# A nanobody against a bacterial alpha/beta hydrolase

One serine marks out this site. It belongs to our target, a bacterial alpha/beta hydrolase, and sits in the glycine-flanked motif where enzymes of this fold usually keep their nucleophile.

Here is the target: MNGMMKSISALCLTFCLNIVYAQTPEKVIDIPTRPGVMQRILVLTPPAPKAAVILLAGGHGGLQISSDGAIHWGRDNFLVRTRQLFAHQGLLVVLVDAPSDRLSPPFLRGFRQTPEHLTDIKTIIAWTRGQTKTPVWLAGTSRGTQSAAFVATQLQPPDGPDGLALTSTILVDSDGPSVLSMPMDTLRIPVLVAHHEQDGCRLCSFSLTSNLMDKLRDAPRKQLISFTGGDDVGDACNARAHHGFNGLDNDVVGKMSNWMLAN

And here is our starting nanobody: QVQLQESGGGLVQPGGSLRLSCAASGRSIKGYAMSWFRQAPGKEREFVAVARSSSSSKFYADSVQGRFTVSRDDAKNTVYLQMNSLKPEDTAVYYCAIMRENSEVDDDEYWGQGTQVTVSS

Modelled complex:
Amino acid sequence: MNGMMKSISALCLTFCLNIVYAQTPEKVIDIPTRPGVMQRILVLTPPAPKAAVILLAGGHGGLQISSDGAIHWGRDNFLVRTRQLFAHQGLLVVLVDAPSDRLSPPFLRGFRQTPEHLTDIKTIIAWTRGQTKTPVWLAGTSRGTQSAAFVATQLQPPDGPDGLALTSTILVDSDGPSVLSMPMDTLRIPVLVAHHEQDGCRLCSFSLTSNLMDKLRDAPRKQLISFTGGDDVGDACNARAHHGFNGLDNDVVGKMSNWMLAN
Amino acid sequence: QVQLQESGGGLVQPGGSLRLSCAASGRSIKGYAMSWFRQAPGKEREFVAVARSSSSSKFYADSVQGRFTVSRDDAKNTVYLQMNSLKPEDTAVYYCAIMRENSEVDDDEYWGQGTQVTVSS
């Protein structure tokens, strides 16, 4: 007696939650930055943005964004592929392409620490401040950390960003100074460092992230968030390796966005 | 070491067609993006087309969309550019390039020597 319950099943419908969010519309904008030079950006504006984030991709940085918004290189780059996830967290997203005088190889290689690059990114920061009255963040991944960190060390708010996020950071000199070789001790903005513990990219060893954290002496708020797990596919510096947080997109973006939005 | 050899360039009248080939040696093109770029005299090198391996996607510069077709034969280690309805503005040296798909540090990038295309009436 009583052995038989009704299992209400919770019929369980485990949805495997491939939640299909309505995508935030993506708009291509060209901004004049230097005489005769246009800087293309791809902009995602969620309702009532809580902050803005300017995304600086790794690799050569030439995303080859066409006028209809198609991205012809770097679709799998961590910050490129997660742009919609940042927008779903309530961030106005600005994805940065190469400027019009860098639309072929070597693209941004050798350019990320030049006065010209500084001018281009400063102009994007100013444009972004015109779109929203919220804090403006720079976020860089891999080679894009050389752009984001350089700009943040050379400018102060409002010309520079209100915060800096660095993922899979370049920590060994290559095609310009590593982030460790920059004056990171002068930063007086919040700094987030996100890194996979098994990042196999030779420029980006997790073991060097403690040296970066030690250099952030004047940052009013700083944190290293480390990650494990996911998948490791292809070359160690590939977007589908641990270097690109393969398999961890929601967790990494969620933790980054929560940190950027915190007091 | 990767070597890329372009061929098939030449002189053609406006409205004509050419087919460029790029044969790779020293490495399989499987898993790599194969791209075409061009450089006219006194101009910067510009993107023309890309054939991706992982997604089978093909993309074109706006100036050639609908006139050019990129294709690849991974078994022959070769990429092609079919150029139709050629215009004088298409006159350039055409370069083949191989790049790692999805590299975050862009460590591997190789170029061919180029082949001249001249569109002249």
């Amino acid at each position: 007696m009583n052995g038989m319950m009704k299992s209400i099943s919770a019929l369980c419908l485990t949805f495997c939650l491939n939640i299909v969010y309505a995508q935030t519309p993506e708009k291509v904008i060209d901004i004049p930055t230097r005489p005769g030079v246009m800087q293309r950006i791809l902009v995602l504006t969620p309702p009532a943005p809580k902050a803005a984030v300017i995304l600086l991709a790794g690799g050569h940085g030439g995303l080859q964004i066409s006028s209809d918004g198609a991205i012809h290189w770097g679709r799998d780059n961590f910050l490129v592929r997660t742009r919609q996830l940042f927008a779903h967290q309530g961030l106005l997203v600005v994805l940065v392409d190469a400027p019009s005088d860098r639309l072929s190889p070597p693209f941004l290689r050798g350019f990320r620490q030049t006065p010209e690059h500084l001018t281009d990114i400063k102009t994007i920061i100013a444009w972004t401040r015109g779109q929203t009255k919220t804090p403006v963040w720079l976020a860089g991944t891999s080679r894009g950390t050389q752009s984001a960190a350089f700009v943040a060390t050379q400018l102060q708010p409002p010309d520079g960003p209100d915060g800096l996020a660095l993922t899979s950071t370049i920590l060994v000199d290559s095609d310009g100074p590593s982030v460790l070789s920059m004056p990171m001790d002068t930063l007086r903005i919040p700094v987030l460092v996100a890194h996979h513990e098994q990042d196999g990219c030779r420029l980006c060893s997790f073991s060097l992230t403690s040296n970066l954290m030690d250099k952030l002496r004047d940052a009013p708020r700083k944190q290293l968030i480390s990650f494990t797990g996911g998948d490791d596919v292809g070359d160690a510096c590939n977007a589908r390796a641990h270097h690109g947080f393969n398999g961890l997109d929601n967790d990494v973006v969620g933790k980054m966005s929560n940190w950027m939005l915190a007091n | 070491q990767v070597q890329l050899q372009e061929s098939g360039g030449g002189l053609v009248q406006p409205g004509g067609s050419l087919r460029l080939s790029c044969a790779a040696s020293g490495r399989s093109i499987k898993g790599y993006a194969m791209s075409w770029f061009r450089q006219a005299p006194g101009k910067e090198r510009e993107f023309v087309a890309v054939a991706r391996s992982s997604s089978s996607s093909k993309f074109y510069a706006d100036s050639v969309q609908g006139r050019f077709t990129v294709s690849r034969d991974d078994a022959k280690n070769t990429v092609y550019l079919q150029m139709n309805s050629l215009k004088p503005e298409d006159t350039a040296v055409y370069y083949c390039a191989i790049m790692r798909e999805n590299s975050e540090v862009d460590d591997d990038e190789y170029w061919g020597q180029g082949t001249q295309v001249t569109v002249s009436s």

Every structure and binding effect we discuss is inferred by computation, and none is observed in an experiment. Numbering runs sequentially along each chain, with no antibody scheme. Replacements are always in the nanobody, and each design builds on the current lead. At first that is the starting sequence, which the model cannot place on the target with confidence.

## The CDR3 loop

We begin with Glu104Asp, and predicted binding is about the same. The side chain shortens but keeps its charge, and the placement remains uncertain.

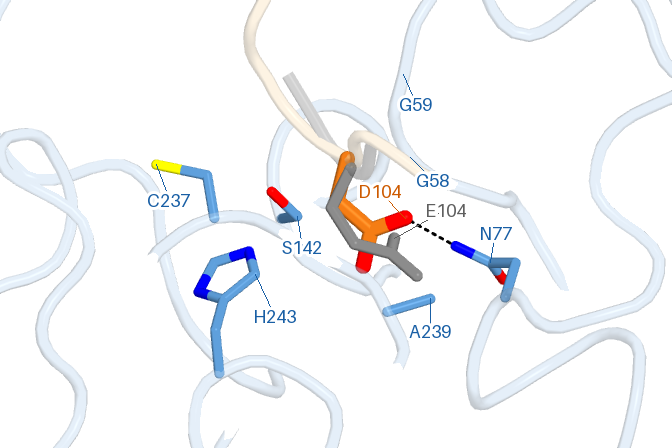
Glu104Asp near target Asn77, Ser142 and His243, with the old side chain gray, the new one orange and target residues blue. Only one of the repeated predictions is pictured each time, with dashes for its possible hydrogen bonds; the text goes by what most predictions agree on, which may be fewer bonds.

Next comes Glu101Leu + Ser103Tyr, for which predicted binding is weaker. Both replacements add hydrophobic surface to CDR3, but without a reliable pose we have no contacts to explain the loss.

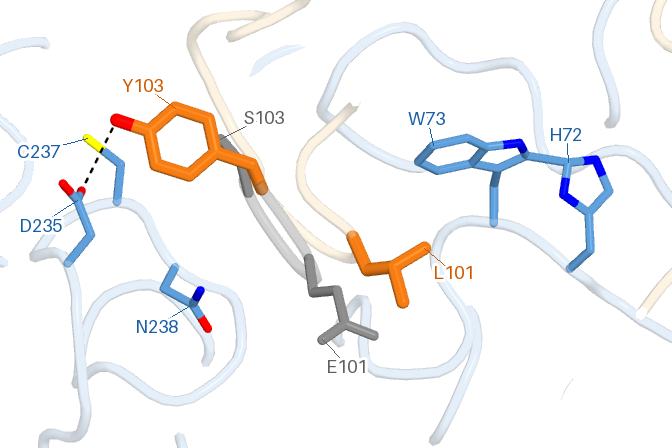
Glu101Leu + Ser103Tyr near target His72, Trp73, Asp235 and Cys237.

Arg100Leu + Ser103Tyr + Glu104Phe + Val105Ala also gives weaker predicted binding. This loop trades charged side chains for greasy ones and still finds no definite position.

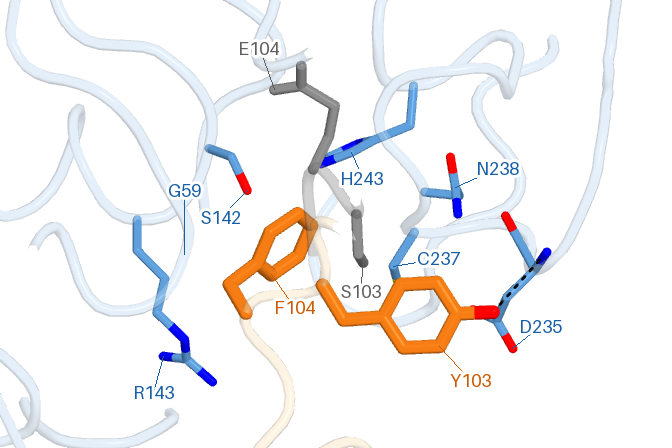
Glu104Phe and Ser103Tyr near target Ser142, Cys237 and His243, with the old binder laid onto the new pose.

With Arg52Thr + Arg100Leu + Ser103Thr + Glu104Pro, predicted binding is again weaker. Proline restricts the backbone and removes an amide hydrogen, but the pose is too uncertain to blame any one replacement. The starting sequence remains the current lead.

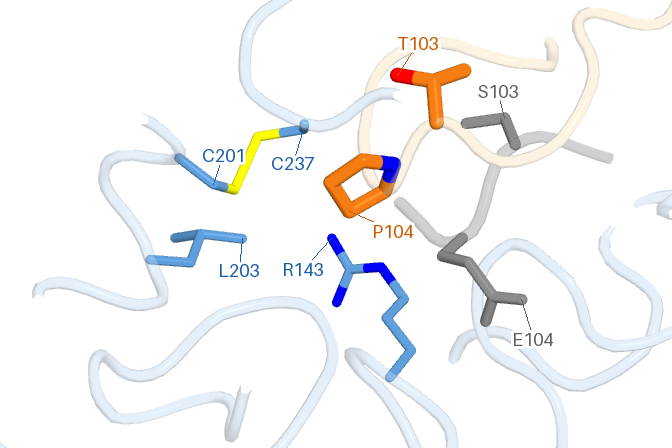
Glu104Pro and Ser103Thr near target Arg143, Cys201 and Cys237, with the old binder laid onto the new pose.

Now take Glu109Phe, toward the end of CDR3. Predicted binding is much stronger, and this becomes the current lead. We now have a credible pose, with the new ring resting against target Pro105 and Pro106. Prolines offer a nonpolar surface that plausibly suits an aromatic ring far better than a carboxylate.

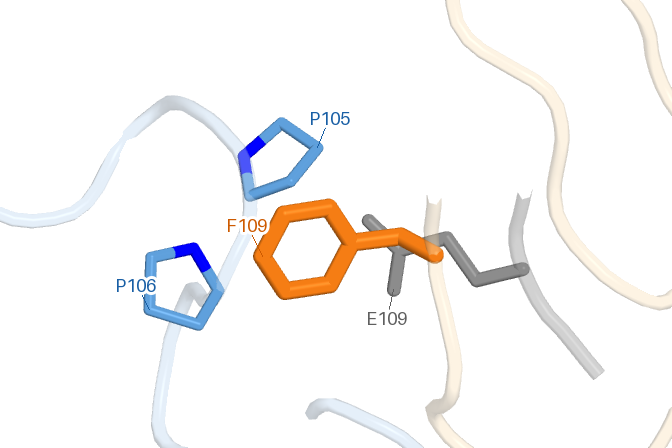
Glu109Phe beside target Pro105 and Pro106.

## The pocket around target Ser142

For Glu104His + Asp108Tyr, predicted binding comes out weaker. In the current lead, the nanobody's Glu104 lies against target Asn77, Ala239 and His243, while its backbone hydrogen-bonds to target Gly59, Ser142, Arg143 and Cys237. Histidine keeps most of this and adds hydrogen bonds to Asn77 and His243, but loses the one to Arg143.

Meanwhile, tyrosine gives up the salt bridge from Asp108 to target Arg109 and finds no lasting partner. Either replacement could be responsible, and the added hydrogen bonds do not rescue the pair.

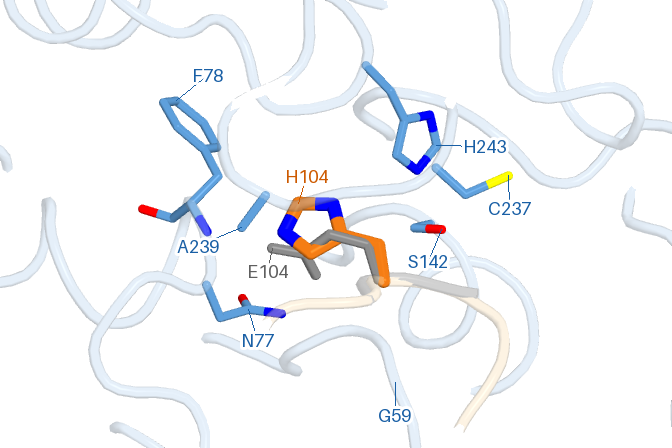
Glu104His among target Gly59, Asn77, Phe78, Ser142 and His243.

Lys30Ser + Ser56Gly + Glu104Gln + Val105Ala makes predicted binding stronger, and we carry all four forward. Glutamine reproduces the glutamate's contacts, including a hydrogen bond to the backbone of target Phe78, so that network does not seem to need a charge.

Alanine loses valine's packing on target Cys201 and Leu203, but its backbone now bonds to Ser142 as well as Arg143. A smaller residue may let the loop settle more closely. Nanobody positions 30 and 56, in CDR1 and CDR2, make no steady contact before or after, and we cannot divide up the credit.

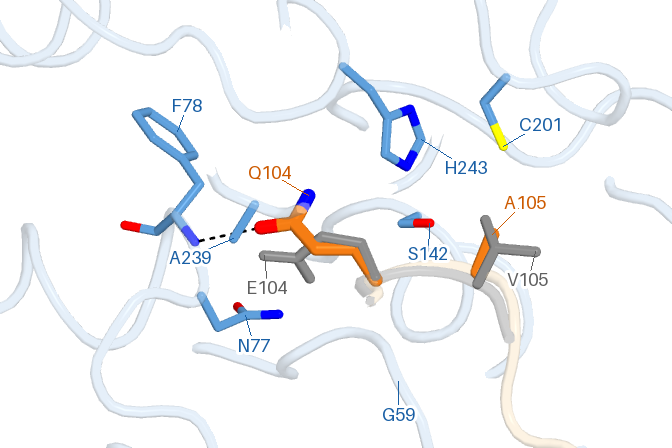
Glu104Gln and Val105Ala near target Asn77, Ser142, Cys201 and His243.

## CDR2 and the rim of the site

Ser53Gly + Lys58Thr yields stronger predicted binding and becomes the current lead. Neither CDR2 position holds a contact with the target in either form, and framework Arg45 actually loses a hydrogen bond to target Ser104. The contacts do not explain this gain.

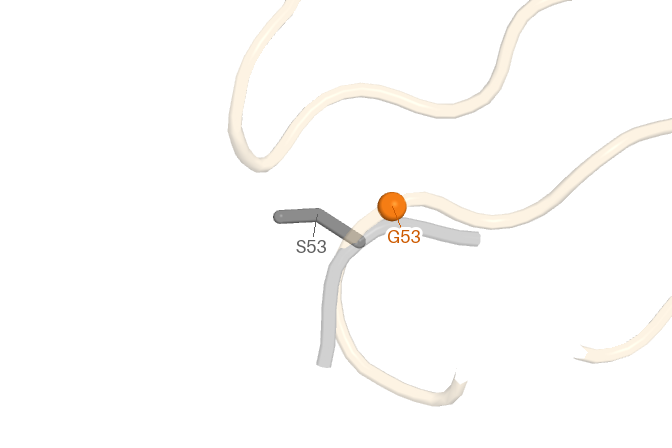
Ser53Gly, with no target residue close enough to be drawn.

When we try Arg52Ile + Ser103Lys + Asp107Gln + Phe109Leu, predicted binding is weaker. There are gains: Lys103 forms a salt bridge with target Asp235, where serine only grazed the surface, and Ile52 leans on target Trp73.

But the hydrogen bond from Arg52 to the backbone of target His72 goes. So do the salt bridges from Asp107 to target Arg109 and Arg143, and leucine fails to hold the proline pair. Together, these losses probably outweigh the gains.

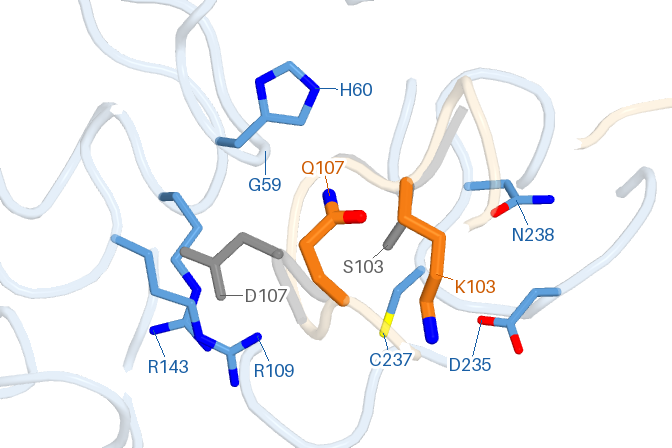
Asp107Gln and Ser103Lys near target His60, Arg109, Arg143 and Asp235.

Phe59Leu is a single replacement in CDR2, and predicted binding is far weaker. Both side chains pack against target His72, so the contacts alone don't account for the drop. Perhaps a broad, flat ring fits the histidine in a way that branched leucine cannot.

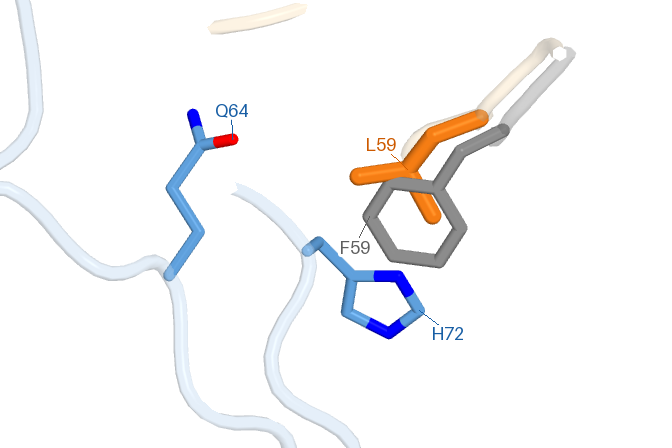
Phe59Leu beside target Gln64 and His72.

## Around target Trp73 and the neighboring loops

Back in CDR3, Arg100Tyr leaves predicted binding weaker. Arginine forms a salt bridge with target Asp235, whereas tyrosine merely brushes target Trp73. The nanobody's Ala33 and Met99 also come away from that tryptophan, although Glu101 gains a backbone hydrogen bond to it. Lost charge pairing and disturbed packing may both contribute.

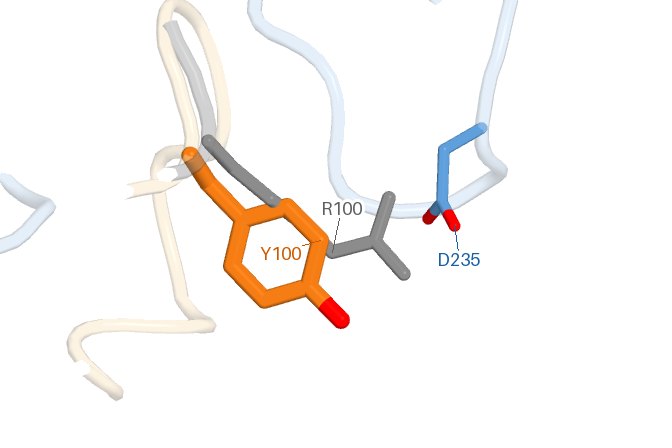
Arg100Tyr near target Asp235.

Then we have Ile29Phe + Arg52Lys + Met99Phe. Predicted binding is stronger, making this the current lead. Methionine touched target Trp73 and Phe107, and phenylalanine keeps both while reaching target His60 and Pro105. The nanobody's Phe47 and Val50 also close onto Trp73, though its Asp108 loses the salt bridge to target Arg109.

Lys52 preserves the bond to the target's His72 backbone, and position 29 in CDR1 stays clear of the interface. Fuller packing by Phe99 is a tempting explanation, but no design isolates it.

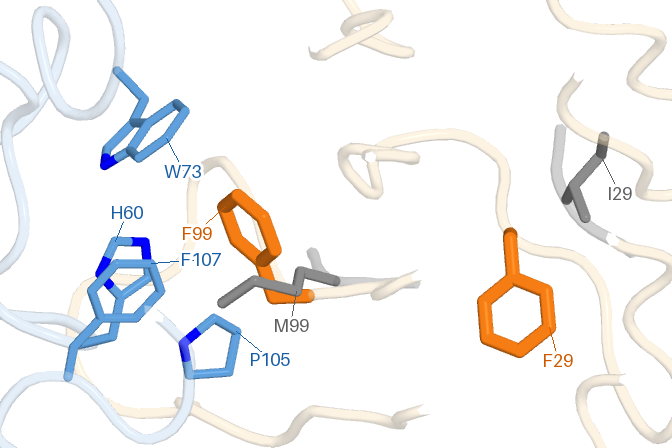
Met99Phe and Ile29Phe, shown with target His60, Trp73, Pro105 and Phe107.

Under Lys52Arg + Phe99Leu + Arg100Glu + Asp107Glu, predicted binding is much weaker. Leu99 retains only target Pro105, and the nanobody's Phe47 and Val50 leave Trp73. Glu107 keeps its charge yet loses the salt bridges to target Arg109 and Arg143, suggesting that reach matters too.

Arg100, by now only a glancing contact, becomes an acid close to target Asp235, while Arg52 approaches target Arg75. Any of these losses or like-charge pairings could contribute.

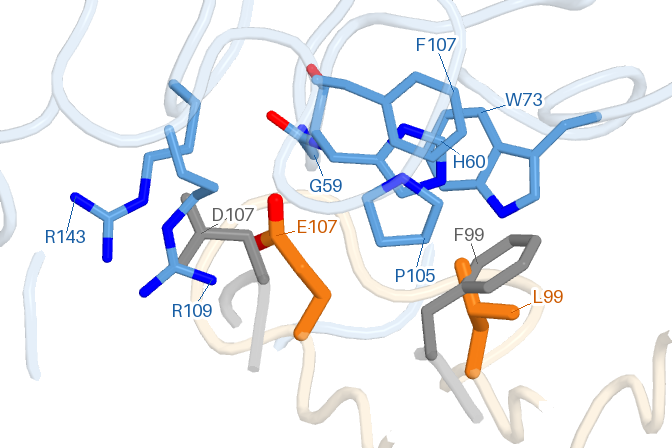
Asp107Glu and Phe99Leu near target His60, Trp73, Pro105, Arg109 and Arg143.

Phe59Tyr + Phe109Asn produces much weaker predicted binding. Tyrosine stays on target His72 and hydrogen-bonds to target Arg75, but loses target Gln64. Asparagine still touches the prolines, with a smaller and more polar surface, and no longer packs on target Arg109. Nanobody Phe47 and Val50 again slip off Trp73. We cannot separate the two replacements' effects.

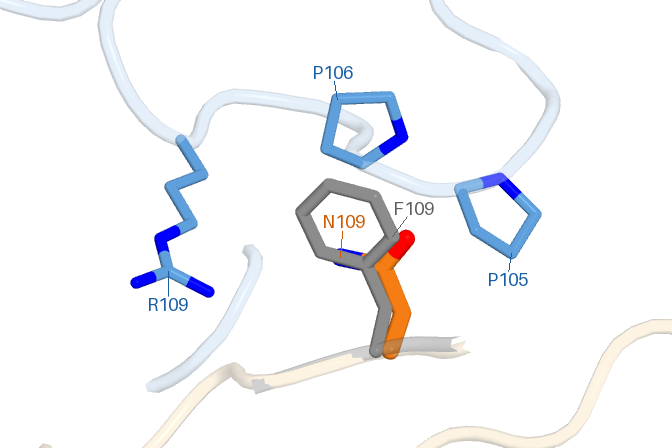
Phe109Asn beside target Pro105, Pro106 and Arg109.

## The whole interface

The best design overall is the one reached with Ile29Phe + Arg52Lys + Met99Phe. It also carries Lys30Ser + Ser53Gly + Ser56Gly + Lys58Thr + Glu104Gln + Val105Ala + Glu109Phe. Its modelled interface is confident, and predicted binding is far stronger than at the start.

Here is its sequence: QVQLQESGGGLVQPGGSLRLSCAASGRSFSGYAMSWFRQAPGKEREFVAVAKGSSGSTFYADSVQGRFTVSRDDAKNTVYLQMNSLKPEDTAVYYCAIFRENSQADDDFYWGQGTQVTVSS

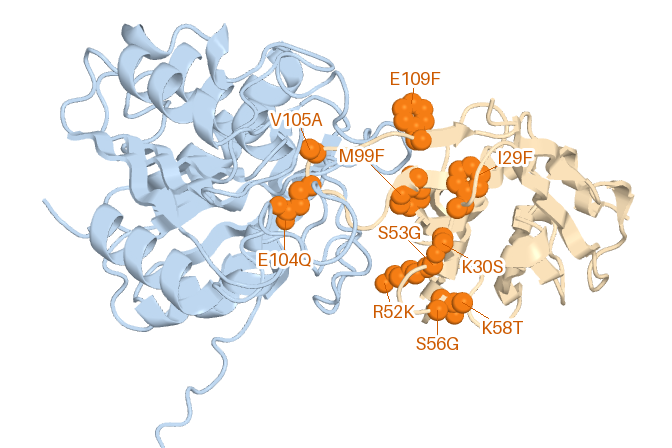
The final complex, with the target pale blue, the nanobody pale orange and side chains that differ from the start as orange spheres.

So what does this target want? The predictions favor a CDR3 that hydrogen-bonds into the pocket around target Ser142, largely through its backbone, with glutamine at nanobody position 104 and a small alanine at 105. Beside these, Asp106 pairs with target Arg202, and the short Asp107 with target Arg109 and Arg143.

Around that polar center, they favor phenylalanines: nanobody position 109 on the proline pair, 59 against target His72, and 99 among target His60, Trp73, Pro105 and Phe107. The evidence is most direct for 109 and 59, each tested alone. Nanobody Phe47 and Val50 complete the packing on Trp73, Lys52 bonds to the His72 backbone, and framework Phe37 and Trp111 cover target Ser104 and Pro105.

The predictions argue against shrinking those phenylalanines to leucine and against tyrosine at nanobody position 100. More tentatively, since these replacements come in groups, they discourage neutralizing or lengthening Asp107 and placing another acid near target Asp235.